Designing a minibinder for a bacterial bAvd-like protein

The site on this bacterial bAvd-like domain-containing protein poses a mixed chemical problem. A proline-rich loop and several aromatic side chains offer nonpolar surface, while neighboring helices carry both positive and negative charges. A binder must cover the former while accommodating the latter. The structures here are predicted, and every outcome comes from scoring their interfaces rather than from a binding experiment.

Target sequence: MKNFLSTPPPEGFEAPLIHVFCDFYKKIYFISQKIPKRDRFGIFAKIENICLEIINLIIAASLEIKINKFPILTSARIKIETLKRLIRITYELNVIERKKYLNLESDLQEISKMTNGWIKYLK

Starting binder sequence: SEEIEEIESEIPKAINFIALLNSMIDAALYGEPEEEDLEGEEAEELEELREENREKRVAYLEQQMAAHEQYLGQLIQQLQ

The 80-residue binder has two helices joined by a loop. Each candidate carries mutations to the working design, the best binder so far, and is compared with it.

1. How does the starting binder fare with E34->T, L46->N and Q64->K? Prediction: It scores far below the working design, with no reliable placement on the target. Loop residue E34 originally forms salt bridges with target R77 and K84, and L46 lies against target E105 and S106. Losing either role could matter, but the mutations cannot be judged separately.

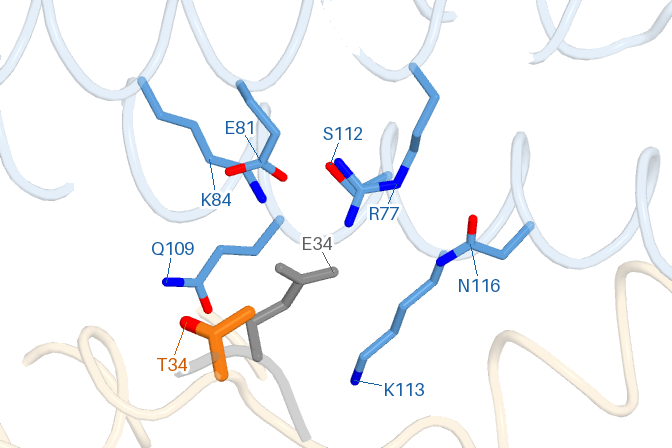
E34->T is overlaid on the earlier pose near target R77 and K84, with the old side chain gray, the new one orange and target residues blue. Dashes in these pictures mark polar contacts in a single prediction; a bond that most other predictions lack is treated as absent in the text.

2. What happens with L20->Q, L49->M and R50->S? Prediction: The candidate scores far below the working design, and its position becomes uncertain. Binder L20 normally covers target W118 and Y121, L49 meets target L102, and R50 hydrogen-bonds to target Q109. Polar glutamine may suit the aromatic patch poorly, though serine's shorter reach could also contribute.

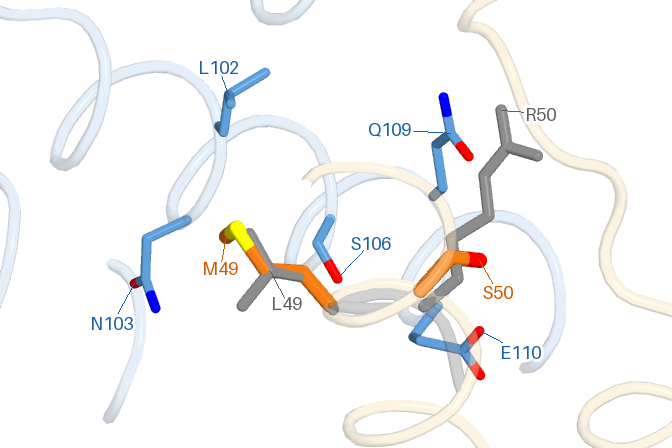
R50->S and L49->M are overlaid on the earlier pose near target L102 and Q109.

3. What does E41->H do in the second helix? Prediction: This mutation alone scores far below the working design and leaves no trustworthy binding arrangement. Histidine lacks the negative charge that pairs E41 with target R98, a plausible but perhaps incomplete explanation for so large a drop.

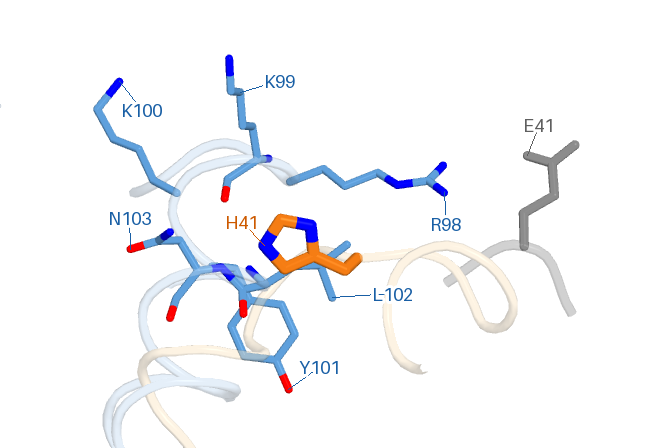
E41->H is overlaid on the earlier pose near target R98.

4. How do L20->K, E34->F and E36->K combine? Prediction: Together they score far below the working design, without a dependable pose. Lysine would bring charge to the target's W118 and Y121, phenylalanine cannot keep E34's salt bridges, and E36's hydrogen bond to target Q109 is at risk. Any of these could be responsible.

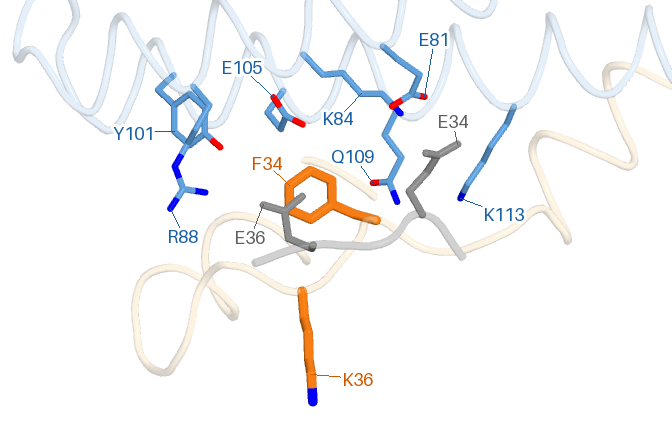
E34->F and E36->K are shown near target K84, E105 and Q109.

5. Where does E45->S rank? Prediction: It scores below the working design. In the second helix, glutamate pairs with target R98 and rests on target L102, whereas serine only grazes them. Both charge and reach appear useful here.

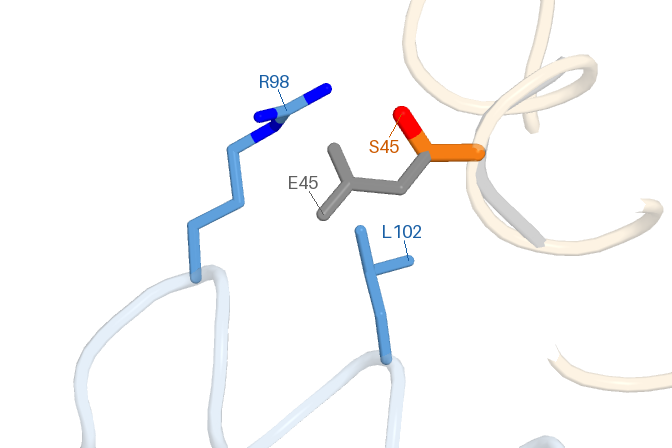
E45->S is shown with target R98 and L102.

6. What follows from L49->A, one turn farther along? Prediction: The candidate scores below the working design. Alanine scarcely reaches target L102, which leucine covers. Binder L46 picks up L102 but leaves target S106, and contacts with target Y101 and Y121 also lapse, suggesting incomplete compensation.

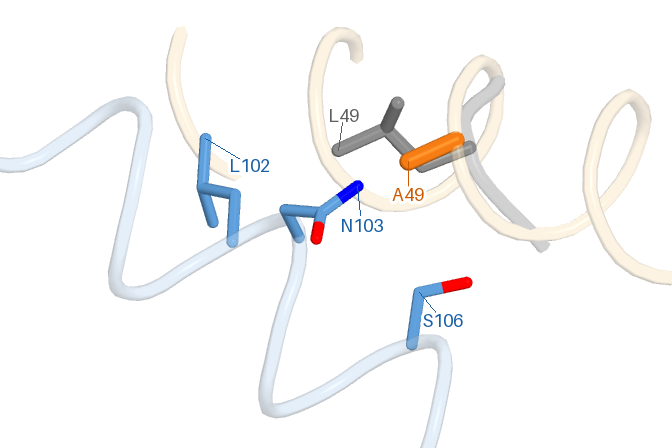
L49->A is shown beside target L102 and S106.

7. What is the effect of K13->R, M24->E and L49->A? Prediction: The trio scores far below the working design and cannot be placed with confidence. In the first helix, K13 normally rests on target F13, and M24 on target P16 and W118. Burying glutamate there is probably costly, although L49->A is already unfavorable alone.

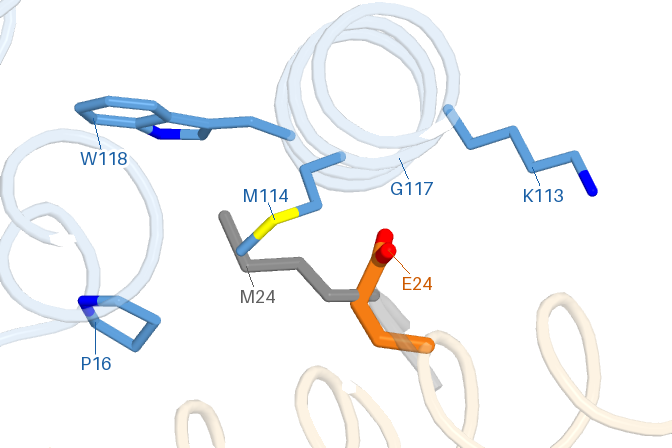
M24->E is shown near target P16, M114 and W118.

8. How does the design respond to E36->D, L38->F and E45->R? Prediction: It scores below the working design. F38 extends the loop's contact from target Y101 to L102, but the shorter D36 loses the hydrogen bond to target Q109. R45 still meets L102 yet cannot form a salt bridge with target R98. The polar losses may outweigh the added packing.

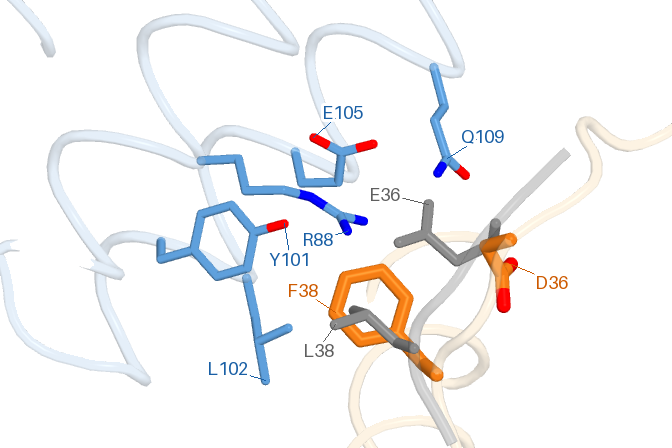
L38->F and E36->D are shown near target Y101, L102 and Q109.

9. What does L49->K bring? Prediction: This candidate scores below the working design, so the starting binder remains in place. Despite its length, lysine only brushes target L102 and S106. As with alanine alone, reduced nonpolar contact is the likely cost.

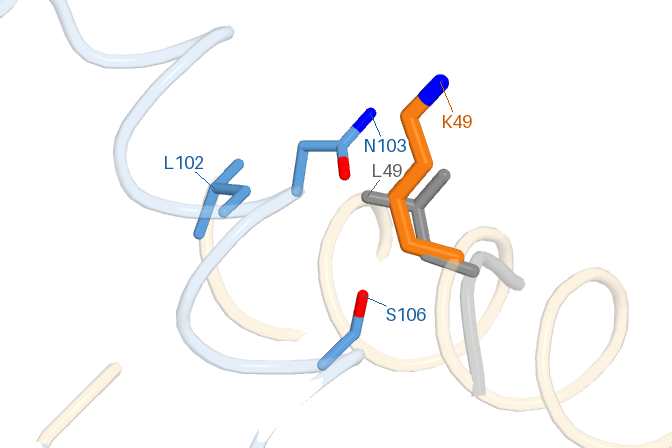
L49->K is shown beside target L102 and S106.

10. What comes of N16->D, A28->S and Q64->K? Prediction: The candidate scores above the working design and replaces it. Binder D16 retains the backbone hydrogen bond to target Y121, and S28 adds a hydrogen bond to target E110. K64 forms a salt bridge with target E11, which glutamine hardly reaches. Both new interactions complement acidic groups, though neither is tested alone.

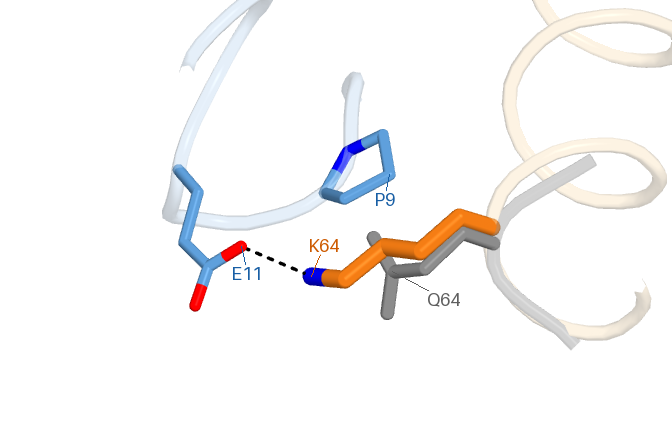
Q64->K is shown with target P9 and E11.

11. How do K13->Y, K64->F and H68->F perform? Prediction: They score far below the working design. Binder Y13 loses hold of target F13. F64 and F68 reach target P16 and P10, respectively, but surrender the salt bridge to target E11 and the hydrogen bond to target G12's backbone. Aromatic packing seems a poor substitute for these interactions.

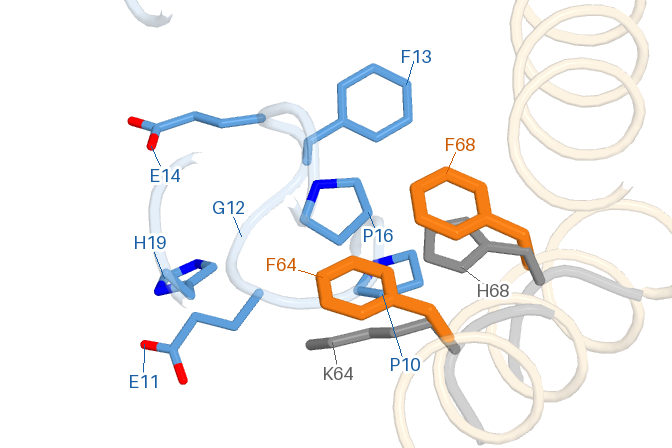
K64->F and H68->F are shown near target P10, E11, G12 and P16.

12. What about H68->Q, late in the second helix? Prediction: It scores below the working design. Histidine both hydrogen-bonds to target G12's backbone and lies against target F13, while glutamine meets target P10 instead. Binder K13 and A14 also lose F13, although L20 gains it. A ring that can also hydrogen-bond appears to suit this loop.

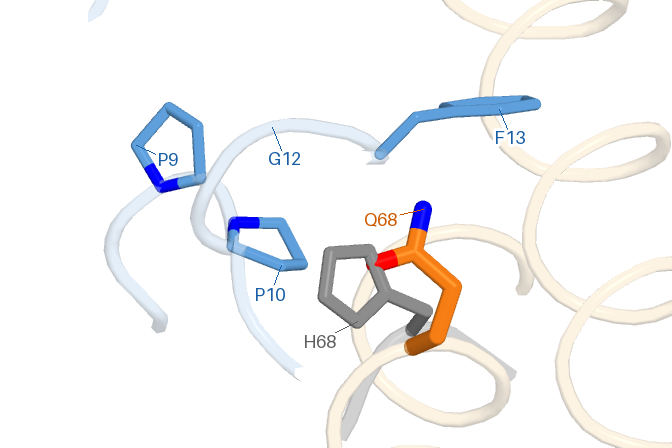
H68->Q is shown near target P10, G12 and F13.

13. How does D16->W affect the first helix? Prediction: The candidate scores far below the working design. Tryptophan rests on target Y121, but the backbone hydrogen bond disappears, as do binder M24's contact with target P16 and K64's salt bridge. The bulky ring may shift the binder.

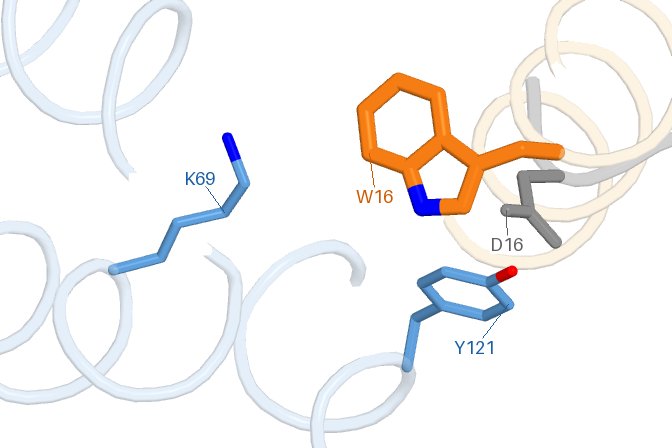
D16->W is shown with target Y121 and K69.

14. Where do D16->N, S28->A and R57->Q leave the design? Prediction: It scores about level with the working design, which is retained. Binder N16 keeps the backbone bond to target Y121, and A28 trades the hydrogen bond to target E110 for a backbone bond to target K113. Q57 keeps target V20 but leaves E110. These positions seem tolerant, though opposing effects could cancel.

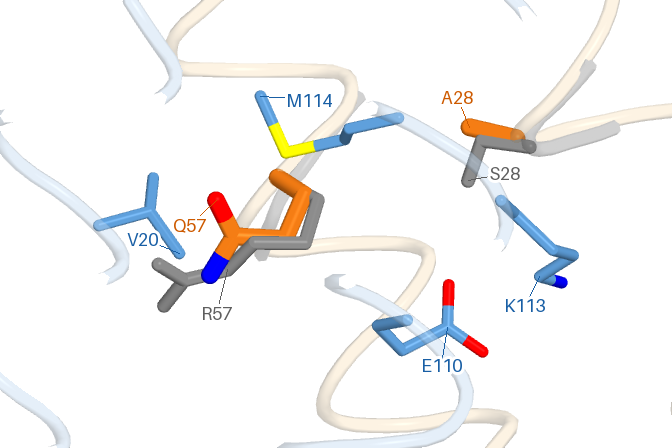
R57->Q and S28->A are shown near target V20, E110 and K113.

15. What results from K13->E, F17->I and L20->E? Prediction: The combination scores far below the working design. Binder E13 loses target F13, and I17 keeps it but gives up target E14 and P16. E20 still lies against target W118 and Y121, where shielding a carboxylate from water is probably expensive.

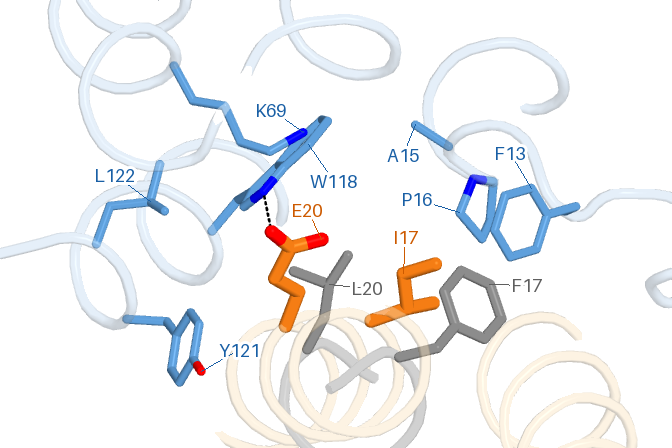
L20->E and F17->I are shown near target F13, P16, W118 and Y121.

16. How does R57->T compare? Prediction: It scores above the working design and is carried forward. Arginine lies against target V20 and E110, whereas threonine meets target M114. Binder S28 also gains a backbone hydrogen bond to target K113. The compact side chain may let the helices settle more comfortably.

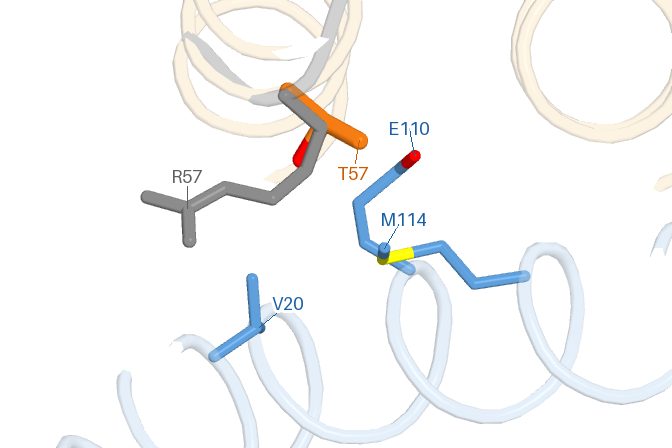
R57->T is shown with target V20, E110 and M114.

17. What do E34->N, D37->W and E45->W produce? Prediction: The candidate scores far below the working design, with no convincing pose. The original acidic residues form salt bridges with target K84, R88 and R98, respectively. Removing their charges together plausibly undermines the match to this basic surface.

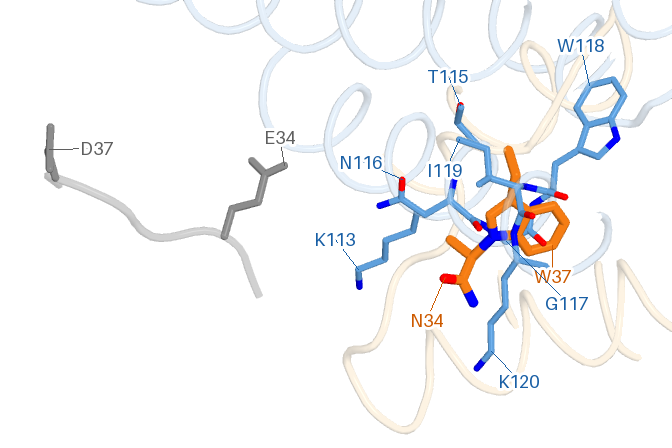
E34->N and D37->W are overlaid on the earlier pose, with target K113, N116 and W118 drawn.

18. What happens with A14->T, P33->D and L49->A? Prediction: This candidate scores above the working design and takes its place. Binder T14 keeps contact with target F13, and D33 forms a salt bridge with target K113 that proline cannot. A49 now sits against target L102, so its earlier penalty may depend on context or be offset by the other mutations.

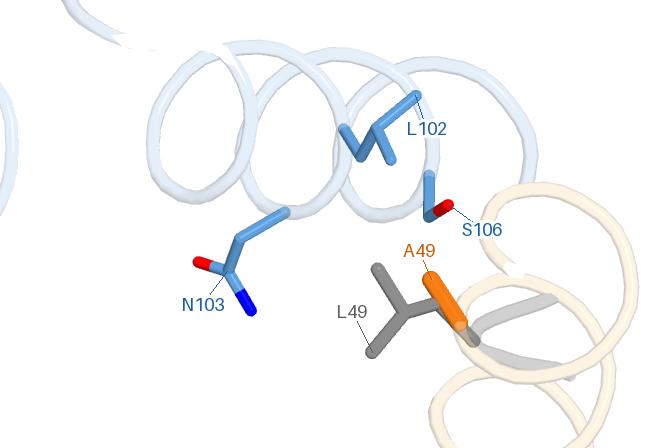
L49->A is shown near target L102, N103 and S106.

The best design overall is candidate 18, which scores far above the start and has a confidently predicted interface. It carries A14->T, N16->D, A28->S, P33->D, L49->A, R57->T and Q64->K.

Final binder sequence: SEEIEEIESEIPKTIDFIALLNSMIDASLYGEDEEEDLEGEEAEELEEAREENREKTVAYLEQKMAAHEQYLGQLIQQLQ

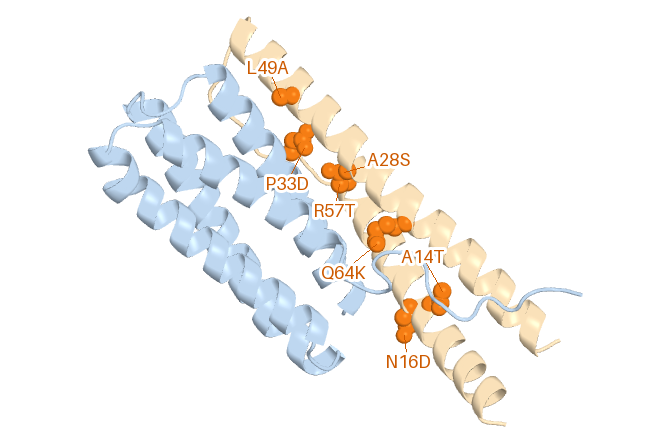
The final complex shows the target in pale blue, the binder in pale orange and side chains that differ from the start as orange spheres.

The predictions favor a nonpolar center, with binder F17, L20 and M24 covering target F13, P16, W118 and Y121. Along the target's proline-rich loop, they favor H68 for its ring and hydrogen bond, alongside K64 paired with target E11. Compact side chains suit binder position 57, near target M114, and position 16, beside target Y121.

They also favor acidic binder residues facing the target's basic ones: D33 at K113, E34 at K84, and E42 and E45 at R98. Binder E41 is worth keeping too, although its original salt bridge is absent from the final model. Target L102 calls for nonpolar contact, supplied in the end by binder L46 and A49.

The modelled results argue against charge at binder positions 20, 24 and 49, tryptophan at 16, and trading established salt bridges for aromatic bulk. The evidence is firmest at positions 16, 41, 45, 49, 57 and 68, where mutations are tested singly.